Engineer: The starting design is a nanobody against an Actinomycetes lasso peptide biosynthesis B2 protein, possibly just one domain of it.

Target: MPEPGATDRSRGESFLARLSVGVAFILCLLPPRLLRSTMRVVVSGGKRPTPERAERYRTLVVSVSTLCAGEGCLPRSVASATLARLHGHGLTWCTGIREQPFLAHAWVEVDRTPVGEVTSLEGLRVMLRAAPRYDAAVGELRS

Nanobody: EVQLVESGGGLVQAGGSLRLSCVASGIFARNQQQAWYRQPPGNERDWVATIFMDAEYYADSVKGRFTVSRDNAKNTLYLQMNSLEPEDTATYYCWDSDIKIWGQGTLVTVSS

Backbone model:
């Protein structure tokens, strides 16, 4: 599902967003297990952003890439996490599916809350997840 | 401009098999999501199968009978259809997350 992208941004923000998208296109060529391992490294040391900052990163990515504004949820999610990390922040990176009705999706979260998703993600079963250390300690000890 | 061209359709008796192909002028692997849809005569386009991040997903009506696959070297998406039933009669379309225009599709007719 395409997402329209309109935002006010500086030249520095545009540069970092375009760089993050470029990196994302390269990373999305990796096999899924390697992509997940790479994303764990990308997000792990980042600090917790405010929800507003997290939405800003996703909005910037959408504003510079028509694929990321549209059907390209995987590069959008990877680019958003990358851009956040360039600013010292970590977003949780997720992929998932829902079978009825079918949906395959990739997104980013802060504190288990999807960032900037227009469509409800209820019913999605998470397939891959890479979380920053600040979030992993809360959720990983006993599961 | 990237375009999708579906092929391999035809007339087959119930219980038979066909393999559909979809060739794109662009790179499938970058987006990591490709799918097959079908439109039965006089009906809406229905989802059939998806490859997402090298994992395969199928509509309930085709599970166990259809197999979706991708050959990245040939930039080709395939749909192997076995144990065909008359209800599988439809025009089949491929889809890629980067491509915004449906092709003409390839017609599959399954006779009883």

How does it sit?

Analyst: Every structure and outcome here is a computed prediction, with nothing measured in a lab. Numbering is sequential along each chain. The binder's CDR2 dominates: Phe52 and Tyr57 lie against the target's strands, while Met53 and Asp54 meet its helical Pro32. Binder Trp47, Thr50 and Tyr57 gather around the target's loop residue Phe102.

Engineer: The first round puts tyrosine in place of binder Asp54, beside target Pro32. What happens?

Analyst: Predicted affinity falls, and no reliable pose emerges. The ring may be too bulky for that spot.

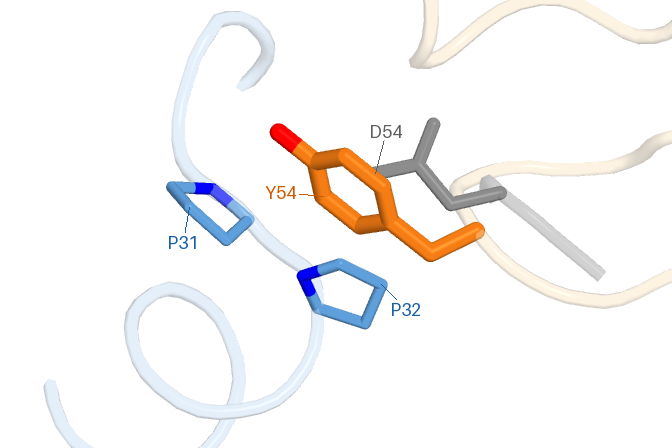
Tyrosine in place of Asp54 near target Pro31 and Pro32, with the old side chain gray, the new one orange and target residues blue. The close-ups each come from a single predicted structure, whose polar contacts are dashed; the text follows the consensus of the predictions, so the two can differ.

Engineer: Next the binder gets proline in place of Arg30, tryptophan in place of Phe52 and asparagine in place of Asp98. Phe52 contacts target Thr95, Ala104 and His105; Arg30 (CDR1) grazes target Cys28, Leu29 and Leu67, and Asp98 (CDR3) grazes Leu67.

Analyst: Predicted affinity holds level. Tryptophan keeps those contacts and adds target Ile97, proline meets Leu29, and asparagine meets Leu67. The strands seem to accommodate a larger ring, but the baseline stays.

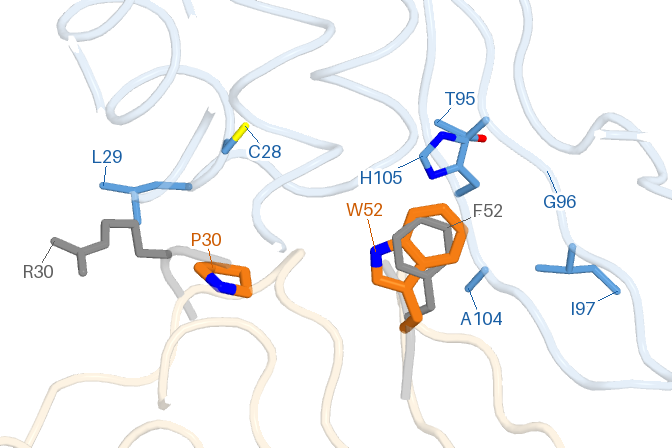
Tryptophan in place of Phe52 and proline in place of Arg30, with target Leu29, Thr95, Ile97 and Ala104.

Engineer: What about aspartate in place of both binder Tyr57, which rests on target Ile97 and Phe102, and binder Ser97, which brushes target Leu67 and Glu71?

Analyst: The predicted effect is strongly negative, leaving the pose uncertain. Either new acid might be repelled, by target Glu99 or Glu71 respectively.

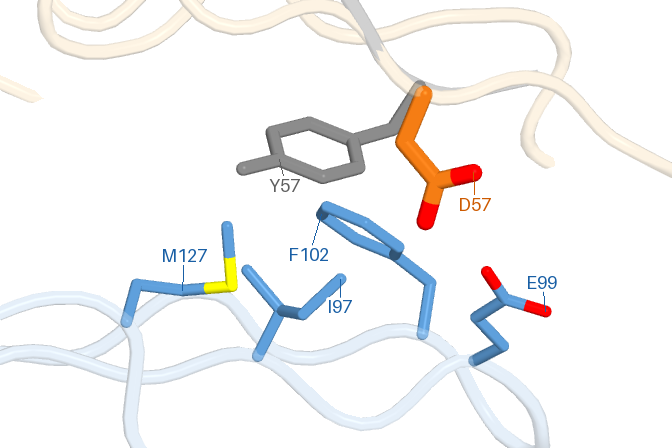
Aspartate in place of Tyr57, overlaid on the earlier pose, near target Ile97, Glu99 and Phe102.

Engineer: And asparagine in place of binder Arg30, with phenylalanine in place of Asp98? Both originals only skim the target.

Analyst: Predicted binding is essentially unchanged. Asparagine hydrogen-bonds to target Leu29's backbone and phenylalanine meets Leu67, but binder Phe52 loses target His105. Gains and losses may cancel.

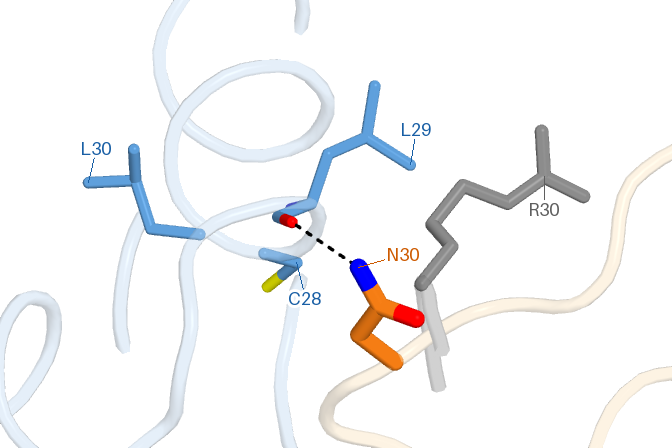
Asparagine in place of Arg30, with the old binder overlaid on the new pose, beside target Cys28, Leu29 and Leu30.

Engineer: Suppose glycine goes in place of binder Tyr57, removing the ring from target Ile97 and Phe102.

Analyst: The predicted effect is neutral. Glycine hardly reaches either, but binder Met53 gains target Leu35 and Trp93, and binder Asp54 forms a salt bridge with target Arg36. These may compensate, so the ring looks dispensable.

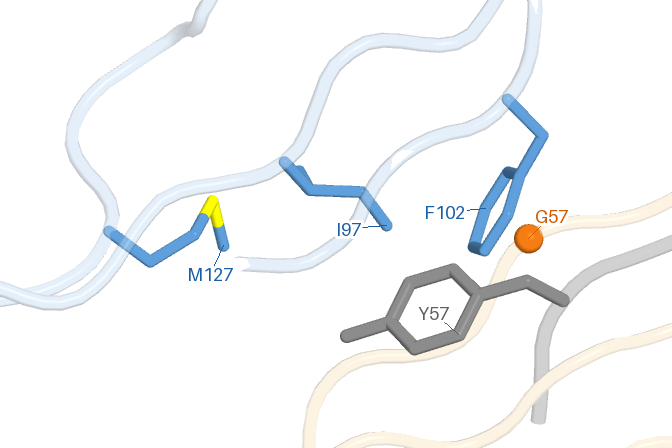
Glycine in place of Tyr57, near target Ile97, Phe102 and Met127.

Engineer: How about tyrosine in place of binder Phe52, on the target's strands, and methionine in place of Asp54, by target Pro32?

Analyst: That is a poorer predicted binder, with no dependable pose. Both designs lacking Asp54 lose ground, which hints that it matters, though this round cannot separate the changes.

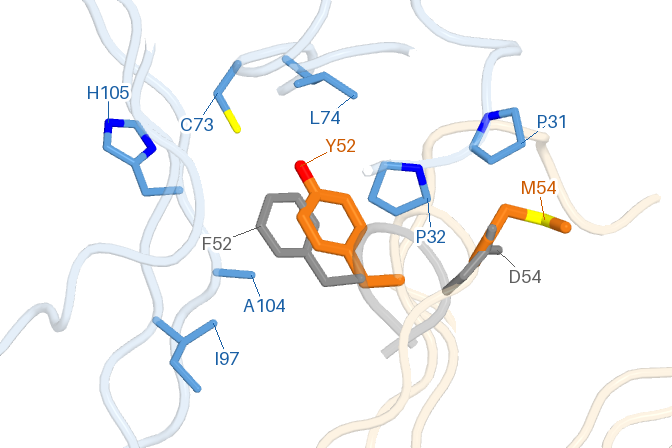
Tyrosine in place of Phe52 and methionine in place of Asp54, with target Pro32, Leu74, Ala104 and His105.

Engineer: Now the binder takes valine in place of Thr50, histidine in place of Met53 and arginine in place of Tyr57. Thr50 and Tyr57 share target Phe102; Met53 touches target Pro32 and Leu74.

Analyst: This is predicted to impair binding severely, and the pose is unresolved. Histidine and arginine may be too polar for these greasy patches.

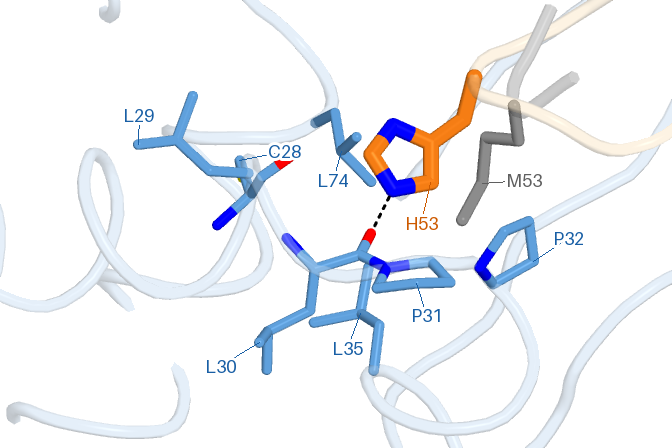
Histidine in place of Met53, near target Pro32, Leu35 and Leu74.

Engineer: What of leucine in place of binder Phe52 and serine in place of Tyr57, the two rings on the target's strands?

Analyst: Predicted affinity falls sharply, without a trustworthy pose. Since glycine is tolerated at 57, losing the ring at 52, or both together, is the likelier cause.

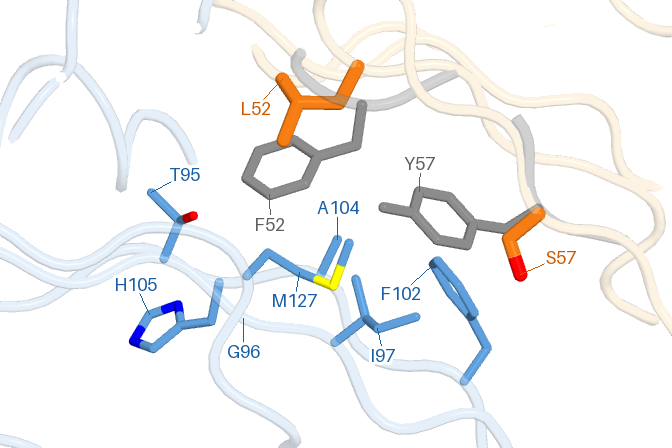
Leucine in place of Phe52 and serine in place of Tyr57, overlaid on the earlier pose, with target Thr95, Ile97, Phe102 and Ala104.

Engineer: Then come lysine in place of binder Gln32, aspartate in place of Gln33 and leucine in place of Met53. Gln32 and Met53 both touch target Leu74; Gln33 grazes target Ala104.

Analyst: The set is expected to reduce affinity, and its placement is unclear. Lysine's charge may sit badly against target Leu74, but any of the three could be responsible.

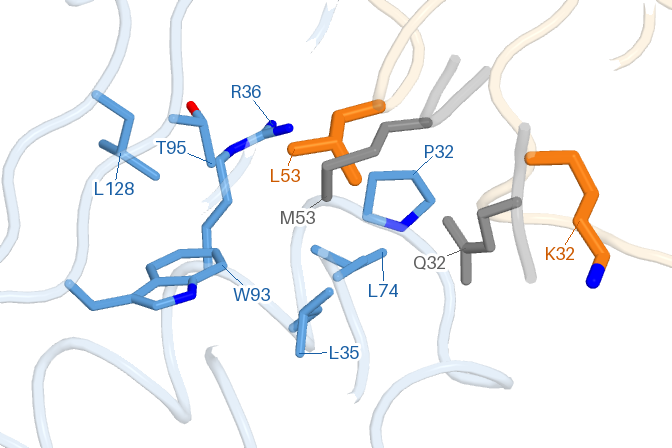
Leucine in place of Met53 and lysine in place of Gln32, near target Pro32, Leu35, Arg36 and Leu74.

Engineer: And phenylalanine in place of binder Tyr57, on target Ile97 and Phe102, plus isoleucine in place of Asp98, at the edge of target Leu67?

Analyst: Predicted affinity rises, making this the baseline. Phenylalanine keeps both contacts and adds target Met127, while isoleucine lies against target Leu67 and Pro75. Shedding a hydroxyl and a charge plausibly suits these nonpolar surfaces.

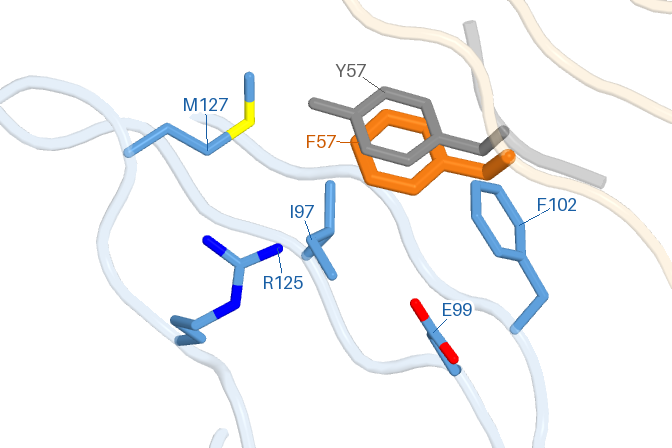
Phenylalanine in place of Tyr57, with target Ile97, Phe102 and Met127.

Engineer: From there, consider tyrosine in place of binder Arg30, leucine in place of Phe57 and lysine in place of Ile98. Arg30 now contacts target Leu29 and Leu30; the others hold the patches just described.

Analyst: It is a much poorer predicted binder, lacking a settled pose. Lysine may bring an unwelcome charge to target Leu67 and Pro75, though the other changes could contribute.

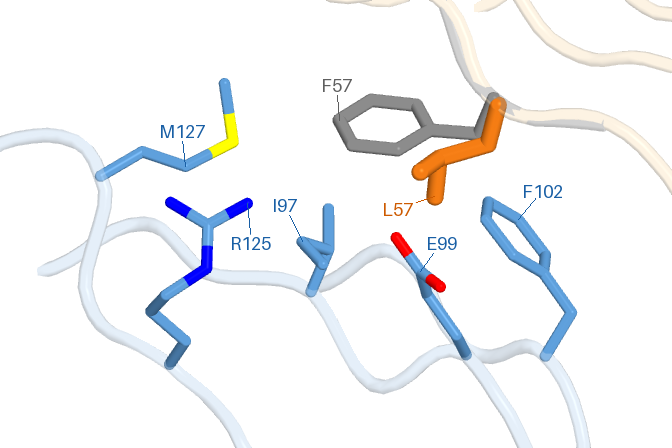
Leucine in place of Phe57, overlaid on the earlier pose, near target Ile97, Phe102 and Met127.

Engineer: What about phenylalanine in place of binder Ala29, serine in place of Asn31 and tyrosine in place of Phe52? Ala29 brushes target Leu29, Asn31 hydrogen-bonds to the backbone of target Cys28 and Leu30, and Phe52 covers the strands.

Analyst: Predicted affinity barely moves, so the baseline stands. Phenylalanine meets target Leu29. Serine makes no lasting contact, but binder Gln32 takes over the backbone bonds. Tyrosine bonds to target His105's backbone and seems tolerated, strengthening the earlier suspicion about losing Asp54.

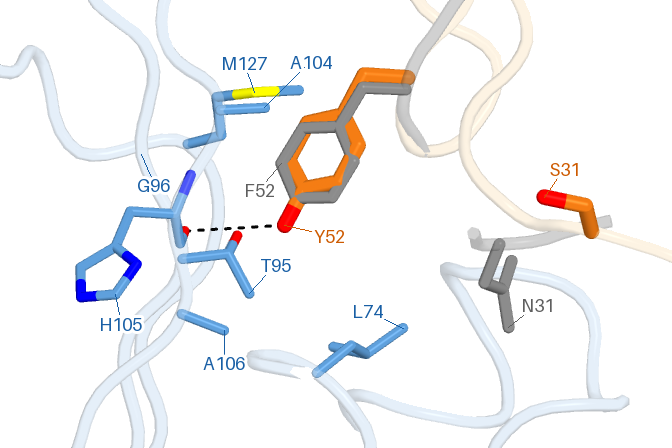
Tyrosine in place of Phe52 and serine in place of Asn31, with target Leu74, Thr95, Ala104 and His105.

Engineer: And leucine in place of binder Arg30, which lies on target Leu29 and Leu30?

Analyst: The predicted effect is strongly positive, and this becomes the baseline. Leucine nestles against target Phe25, Leu29 and Leu67, a hydrophobic patch that probably suits it better than a charged residue. The pose shifts, with binder Asn31 now bonding to the backbone of target Glu71 and Cys73.

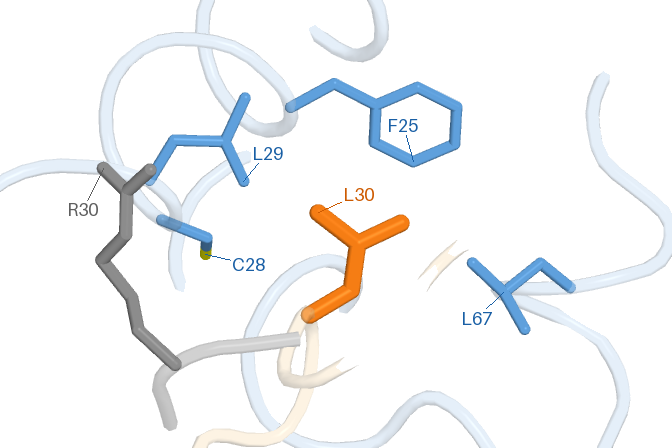
Leucine in place of Arg30, with the old binder overlaid on the new pose, by target Phe25, Leu29 and Leu67.

Engineer: What if serine goes in place of that binder Leu30, and arginine in place of Ser97, which grazes target Glu71?

Analyst: This is predicted to impair binding. In a shifted pose, arginine forms a salt bridge with target Glu71 and bonds to Ala104's backbone, but serine scarcely reaches target Cys28 and Leu29. The lost hydrophobic contact probably outweighs those gains.

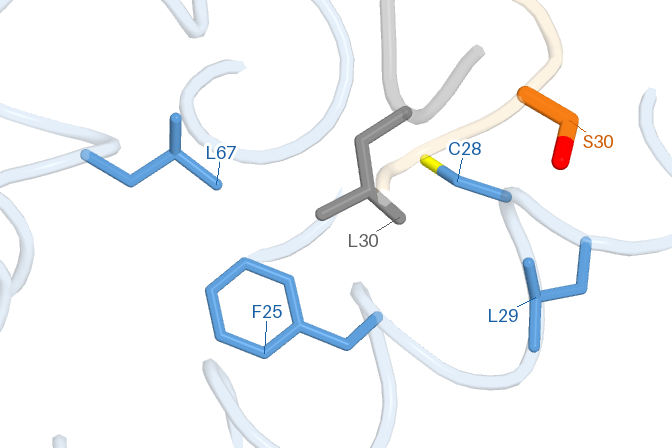
Serine in place of Leu30, near target Phe25, Cys28, Leu29 and Leu67.

Engineer: Keeping binder Leu30, take leucine in place of Gln32, aspartate in place of Gln33 and arginine in place of Ser97. Gln32 touches target Leu74 and the backbone of Cys28 and Leu30, Gln33 bonds to target Ala104, and Ser97 skims Glu71.

Analyst: These are expected to enhance affinity, and all carry forward. The new leucine fits among target Cys28, Pro32, Leu35 and Leu74, aspartate touches Leu74, and arginine lies along Glu71 and bonds to Ala104's backbone. The pose shifts again, taking binder Leu30 off target Phe25 and Leu29. Filling a hydrophobic hollow may explain the gain, though no change is isolated.

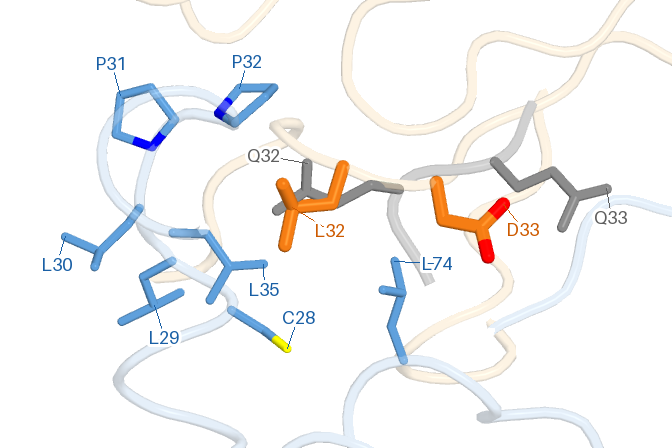
Leucine in place of Gln32 and aspartate in place of Gln33, with target Cys28, Pro32, Leu35 and Leu74.

Engineer: Which design is best overall?

Analyst: That last one, a far better predicted binder than the start, with a confidently modelled interface. It carries Leu30, Leu32, Asp33, Phe57, Arg97 and Ile98.

Final design: EVQLVESGGGLVQAGGSLRLSCVASGIFALNLDQAWYRQPPGNERDWVATIFMDAEFYADSVKGRFTVSRDNAKNTLYLQMNSLEPEDTATYYCWDRIIKIWGQGTLVTVSS

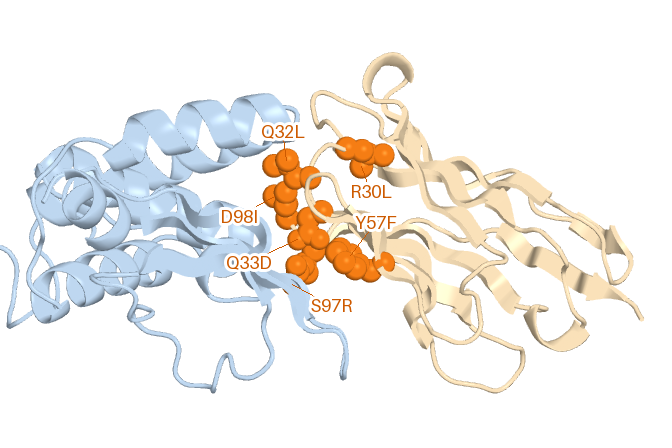
The final complex, with the target pale blue, the binder pale orange and side chains that differ from the start as orange spheres.

Engineer: So what does this target want?

Analyst: The predictions favor hydrophobic side chains against its helices: binder Leu32 and Met53 around target Pro32, Leu35 and Leu74, and binder Ile98 by target Phe25, Cys28 and Pro75. Leucine at binder position 30 gives the clearest single gain, although the final contacts don't explain its role.

On the strands, they favor an aromatic at binder position 52, with Phe57 joining Trp47 and Thr50 around target Phe102, though 57 tolerates glycine. Useful polar contacts appear to be binder Asp54 with target Arg36, and binder Arg97 with target Ala104's backbone, beside Glu71.

They disfavor bulky replacements for binder Asp54 and, less certainly because those changes come in groups, charges at binder position 57, lysine at 32 or 98, and removing both CDR2 rings together.